The starting design is a nanobody that sits against a helical face of its target, a ferredoxin from Turicibacter (possibly just one domain of it). Every structure and outcome here is computed, and none comes from an assay.

Target: MSTRYQECVDECLACMKACNFCFNACLIDDHMEPFAHCIHLTKDCADICSFVAKALSSQTNFKNQLCQVCAEICRVCSVECMKHAHTYQHCLRCAQACESCAIACDKVLEVY

Starting nanobody: EVQLVESGGGLVQAGGSLRLSCVASGIDFSLNNVAWYRQPPGNERDWVATIFSTRIYYADSVKGRFTVSRDNAKNTLYLQMNSLEPEDTATYYCWDLRRNIWGQGTLVTVSS

The two are predicted to dock like this:
């Protein structure tokens, strides 16, 4: 597996962990209403990142399609978490992990 | 080492326009994932807009009036603010997500 694919797998796993942590932290917060979009997006992002990490590790024939969807979901999730990141550390870490993962997916998608 | 410096703030009448700049310095800095925030007097910082890769996201309160653009050759992010209202009065900050660093801010005052 090439270095960029290995980096993408690693970033997807890190993003999945950060998104799952953020998802739970948002759910147990006393003021859940401002986090409704964050809750939905972190769940979606964690799920796609988990799947993409597994698929790339098994050398999927669908890397372009999967990385394209993953990068888009990670971008949207990163932007949503950024809205709360100045106050909530779990949102900051999730936004940063989603940023790194989206960049890693884009590198897999690069064509000469 | 990396610094963000905002400029372009000032006093403007309602309905007027201003263009803010955020210059990155210190190293070869990508502004792919940079946000604009604003802090109205006596209030918390509010998210205004984010640029992430080639996508730009706006808060509902500024959509259609504010435009983000970037000049990578100059390591500069711009916020074009049109149709300014007194409620837009705030100190405006740029924020780099990856490094979690803020600029020092530039004050915008919109008079009625």
């Amino acid at each position: 597996m090439s270095t960029r694919y290995q980096e993408c797998v690693d970033e997807c796993l890190a993003c999945m962990k950060a998104c799952n942590f953020c998802f739970n932290a948002c759910l147990i917060d006393d003021h859940m209403e401002p986090f409704a979009h964050c809750i939905h997006l972190t769940k979606d992002c964690a799920d796609i990142c988990s799947f993409v990490a597994k698929a790339l590790s098994s050398q999927t024939n669908f890397k372009n399609q999967l990385c394209q969807v993953c990068a888009e979901i990670c971008r949207v999730c990163s932007v949503e978490c950024m809205k709360h990141a100045h106050t909530y550390q779990h949102c900051l870490r999730c936004a940063q992990a989603c940023e790194s993962c989206a960049i890693a997916c884009d590198k897999v998608l690069e064509v000469y | 080492e990396v610094q963000l410096v905002e400029s372009g703030g000032g006093l403007v009448q309602a309905g007027g326009s201003l263009r803010l700049s955020c210059v990155a310095s210190g190293i070869d800095f990508s502004l792919n994932n940079v946000a604009w925030y604003r802090q109205p007097p006596g209030n918390e910082r509010d998210w205004v807009a984010t640029i992430f890769s080639t996508r730009i996201y706006y808060a509902d309160s500024v959509k259609g009036r504010f435009t983000v653009s970037r000049d990578n050759a100059k390591n500069t992010l711009y916020l074009q603010m049109n149709s300014l209202e007194p409620e837009d009065t705030a100190t405006y900050y740029c924020w780099d997500l990856r490094r979690n660093i803020w600029g020092q801010g530039t004050l915008v005052t919109v008079s009625s």

Residues are numbered sequentially along each chain. The binder's Y37, T50, W95 and L97 gather around the target's M82. From CDR2, binder F52 lies across target R75, S78, V79 and E99, while binder Y57 rests on target V79. Each trial mutates the baseline, the best design so far, beginning with this one.

## Trial 1

With Y57R in CDR2, is binding to the target tightened or loosened?

Prediction: Greatly loosened, by the look of it. Arginine still touches the target's V79 but brings a positive charge close to its R75. Repulsion and the loss of the aromatic ring probably outweigh a new salt bridge from binder R55 to target D106.

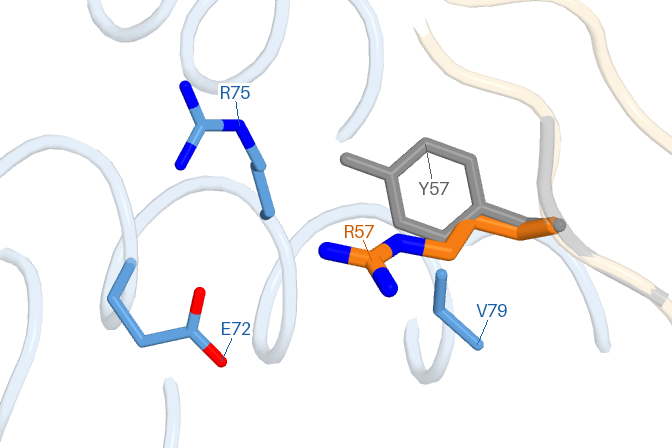
Y57R near target E72, R75 and V79, with the old side chain gray, the new one orange and target residues blue. Only one of the repeated predictions is pictured each time, with dashes for its possible hydrogen bonds; the text counts only contacts that most of the models share.

## Trial 2

Does Y57Q reduce the binder's affinity?

Prediction: Yes, affinity seems to decrease. Glutamine keeps the contact with target V79 and adds hydrogen bonds to target S78 and E99. These apparently do not make up for tyrosine's broad ring.

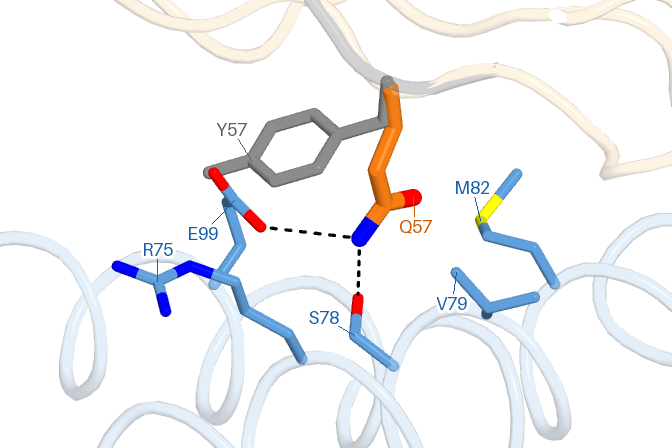
Y57Q beside target S78, V79 and E99.

## Trial 3

Classify the variant combining Y57T with the CDR3 mutations W95Y and N100Y as affinity-enhancing, affinity-reducing or neutral.

Prediction: Strongly affinity-reducing. No reliable pose emerges. The original residues covered target V79, M82, A85 and L92, but the loss cannot be assigned to any one mutation.

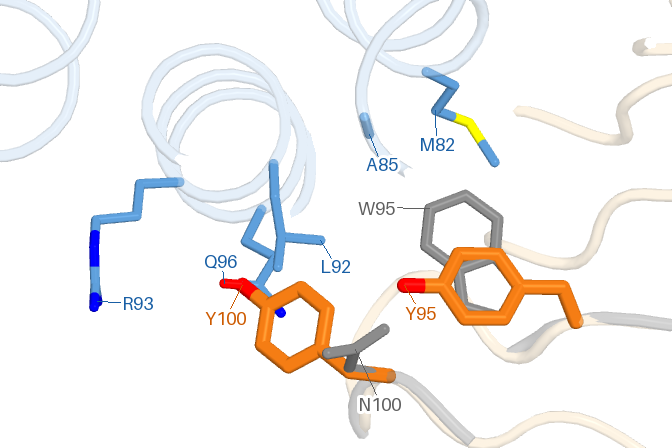
W95Y and N100Y overlaid on the earlier pose, near target M82, A85 and L92.

## Trial 4

Does T50D in CDR2 weaken the interaction?

Prediction: Yes, severely. Threonine sits against the target's M82, whereas the aspartate variant cannot be placed with confidence. Burying a charge beside methionine is probably costly.

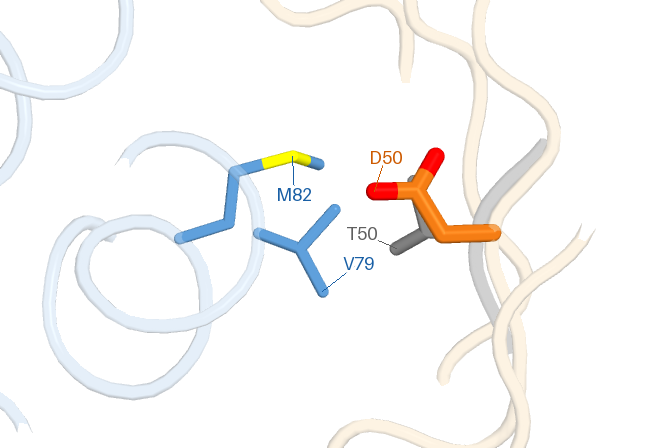
T50D with target V79 and M82.

## Trial 5

Say what Y57I does to the interaction.

Prediction: It loosens it. Isoleucine touches target S78 and V79, but the pose shifts and binder L97 loses its backbone hydrogen bond to target Q96. Hydrophobicity alone does not seem to replace tyrosine's shape.

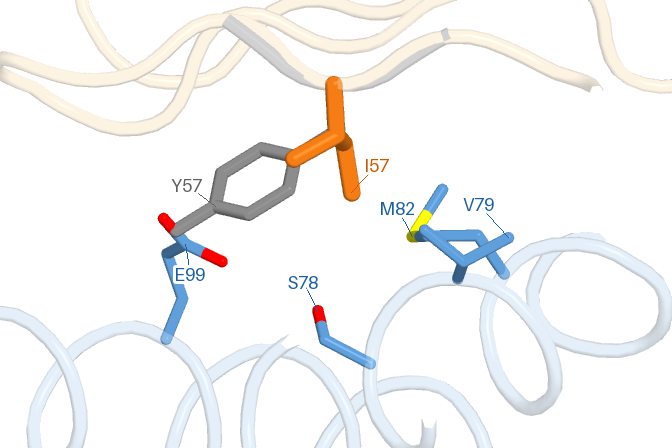
Y57I beside target S78 and V79.

## Trial 6

Would swapping the baseline for the CDR3 variant L97I improve our hit?

Prediction: No, a setback. Leucine lies against target M82, A95, Q96 and E99. Isoleucine keeps the backbone bond to Q96 but nestles only against M82, suggesting that a side chain branched nearer the backbone fills this site poorly.

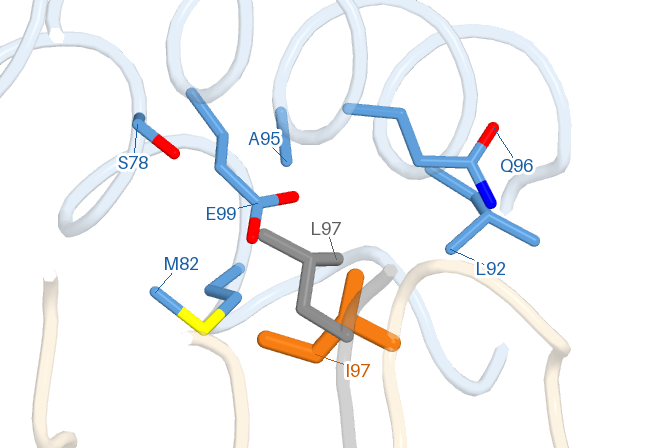
L97I among target M82, A95, Q96 and E99.

## Trial 7

With F29L in CDR1, plus S53T and R55S in CDR2, is binding tightened or loosened?

Prediction: Seemingly neither. Binder position 29 makes no lasting contact, and 53 only grazes the target. Serine at 55 gives up a salt bridge to target E72 but also removes a positive charge near target R75, so the effects may cancel. The starting design remains the baseline.

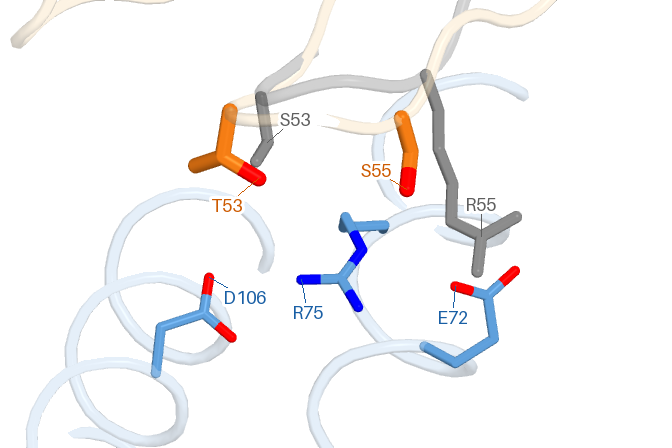
R55S and S53T near target E72, R75 and D106.

## Trial 8

Does N33S in CDR1 reduce affinity?

Prediction: No, affinity seems to increase. Asparagine merely rests against the target's E99, while serine hydrogen-bonds to it through both side chain and backbone. Binder R98 also gains a salt bridge to E99 and a backbone bond to target Q96. The smaller residue plausibly lets these polar groups meet, and N33S joins the baseline.

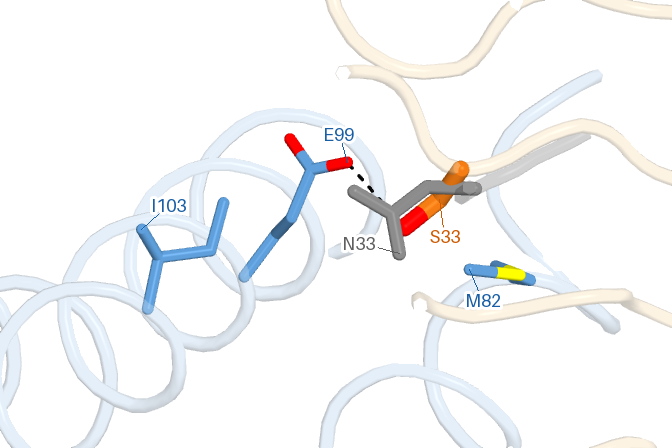
N33S with target M82, E99 and I103.

## Trial 9

Is T50K affinity-enhancing, affinity-reducing or neutral?

Prediction: Strongly affinity-reducing. The baseline's threonine touches target V79 and M82, and with lysine no dependable pose is found. Taken with T50D, this suggests a nonpolar patch that tolerates neither charge.

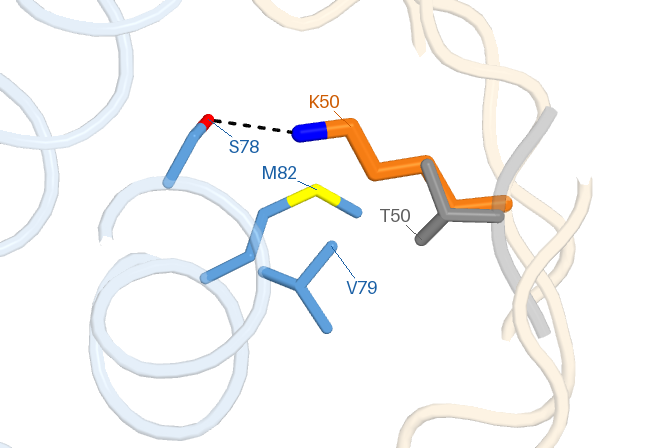
T50K near target S78, V79 and M82.

## Trial 10

Does Y57D weaken the interaction?

Prediction: Yes, it does. Aspartate still touches target V79 but forms no salt bridge with the nearby target R75. A small, charged side chain is probably a poor cover for valine.

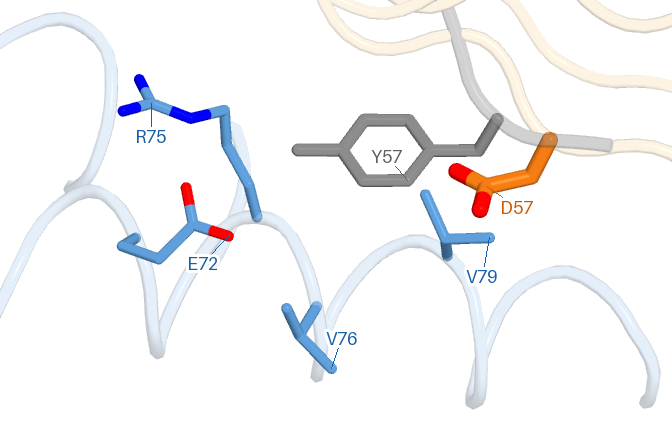
Y57D near target R75, V76 and V79.

## Trial 11

Say what N100L in CDR3 does to the interaction.

Prediction: It loosens it greatly. Both side chains touch the target's L92, so leucine might have seemed a natural match. Binder R98 loses its backbone bond to target Q96, but the contacts do not fully explain so large a drop.

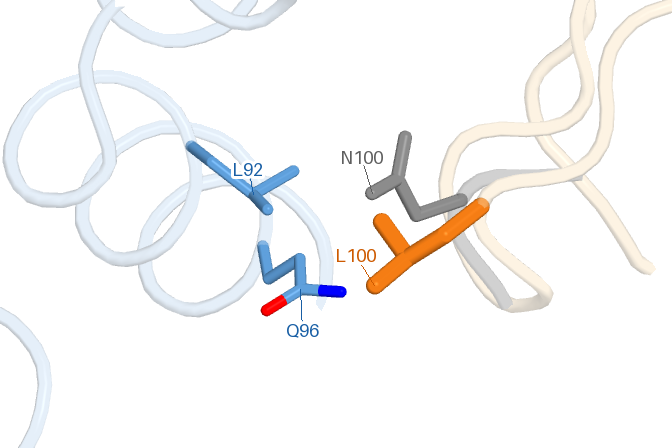
N100L beside target L92 and Q96.

## Trial 12

Would swapping the baseline for the R55A variant improve our hit?

Prediction: Yes, an improvement. Alanine forfeits the salt bridge to target E72 but still touches target R75, now without a like charge. Binder F52 also settles onto target S78, V79 and M82. Charge relief and repacking may both help, although R55S brought no net gain alongside other mutations on an earlier baseline. R55A is carried forward.

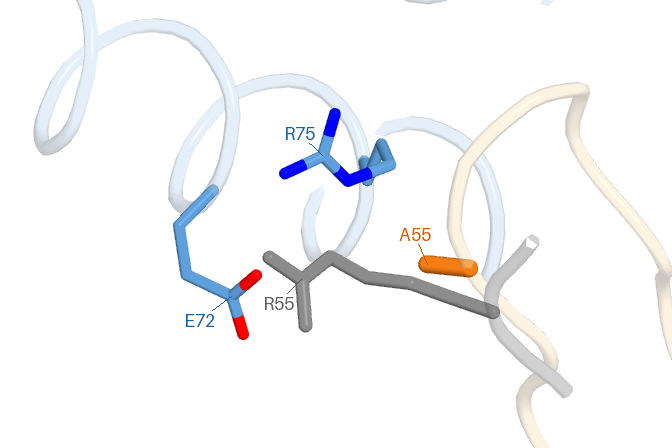
R55A with target E72 and R75.

## Trial 13

With F52D in CDR2, is binding tightened or loosened?

Prediction: Loosened, it appears. Phenylalanine spans target R75, S78, V79, M82 and E99, whereas aspartate only brushes R75. Binder T54 also loses its hydrogen bonds to target R75 and D106. The ring's broad coverage is probably what is missed.

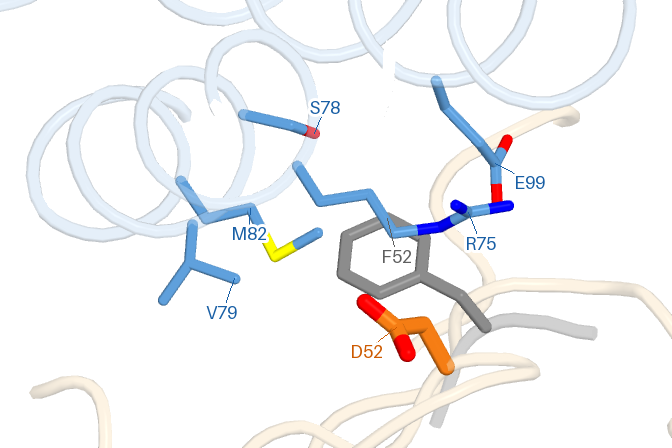
F52D among target R75, S78, V79, M82 and E99.

## Trial 14

Do F52Y, T54R and L97K together reduce affinity?

Prediction: Yes, affinity seems to fall sharply, and no trustworthy pose remains. Lysine may be ill suited to leucine's place against target M82 and A95, but the two CDR2 mutations could equally contribute.

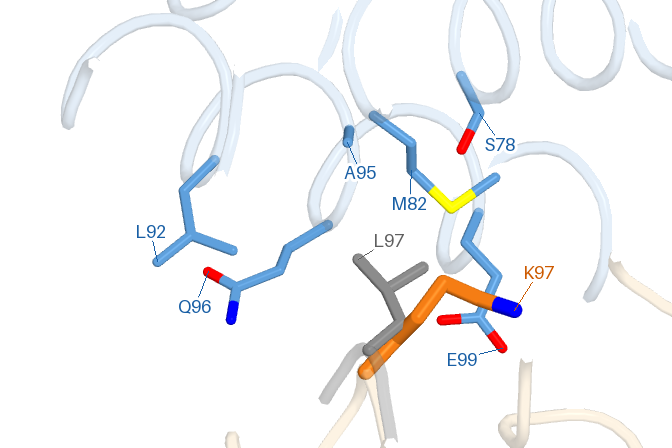
L97K near target M82, A95, Q96 and E99.

## Trial 15

Classify Y57Q on the present baseline, which carries N33S and R55A.

Prediction: Strongly affinity-reducing. Tyrosine here hydrogen-bonds to target E72 and covers target R75, V76 and V79, while glutamine retains only V79. The penalty exceeds that in trial 2, perhaps because tyrosine now does more.

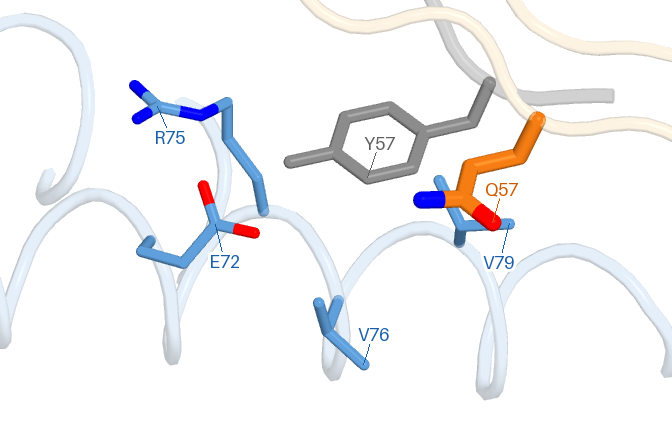
Y57Q with target E72, R75, V76 and V79.

## Trial 16

Does V34M in CDR1, with S53P and T54K in CDR2, weaken the interaction?

Prediction: No, the interaction tightens. Proline at 53 rests on target I103, where serine only skimmed target D106. Lysine at 54 trades threonine's hydrogen bonds to target R75 and D106 for packing against D106 and a salt bridge to target E110. Binder position 34 makes no steady contact either way. The new CDR2 contacts are a plausible cause, though no mutation is isolated, and all three enter the baseline.

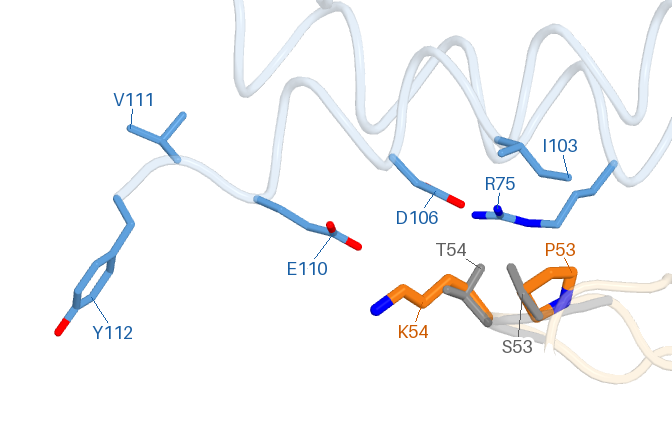
T54K and S53P near target R75, I103, D106 and E110.

## Trial 17

Say what L97E does to the interaction.

Prediction: It loosens it greatly. Glutamate keeps leucine's contacts and adds hydrogen bonds to target S78 and the backbone of target Q96. However, it puts a negative charge beside target E99 and against target M82, which probably costs more than those bonds repay.

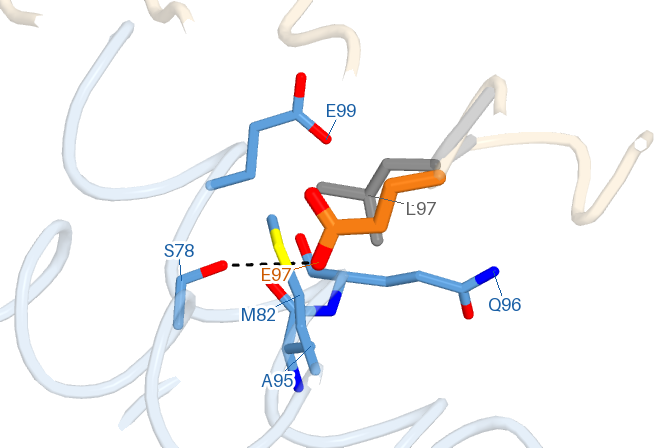
L97E among target S78, M82, Q96 and E99.

## What the predictions favor

The best design comes from trial 16 and carries N33S, V34M, S53P, T54K and R55A. It is predicted to bind far better than the start, with a confidently modelled interface.

Final nanobody: EVQLVESGGGLVQAGGSLRLSCVASGIDFSLNSMAWYRQPPGNERDWVATIFPKAIYYADSVKGRFTVSRDNAKNTLYLQMNSLEPEDTATYYCWDLRRNIWGQGTLVTVSS

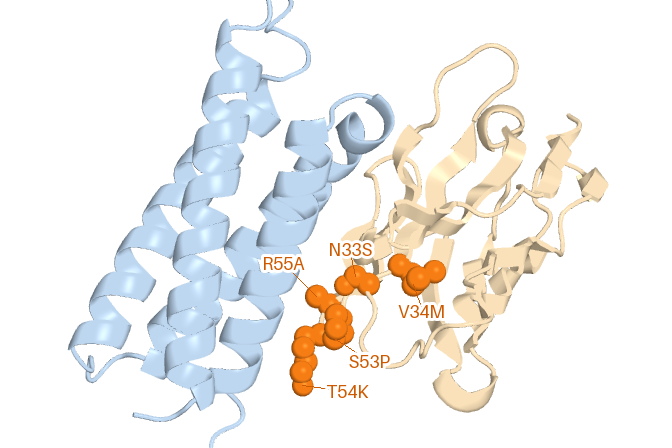
The final complex, with the target pale blue, the binder pale orange and the mutated side chains as orange spheres.

The predictions favor uncharged, well-fitting side chains over the target's V79, M82 and A95. In the binder, that means threonine at 50, phenylalanine at 52, tyrosine at 57 and leucine at 97. Binder W95 also covers target M82 and L92, though it is never varied alone, and asparagine is preferred to leucine at binder position 100.

Around this core, the favored design answers target E99 with a small hydrogen-bond donor at binder position 33 and a salt bridge from binder R98. It places alanine at 55 beside target R75. It also reaches target I103 and E110 with proline at 53 and lysine at 54, which are supported only as part of a group.

The predictions argue against charges at binder positions 50, 52, 57 and 97, against like charges next to target R75 or E99, and against giving up a ring or a snug nonpolar fit for extra hydrogen bonds.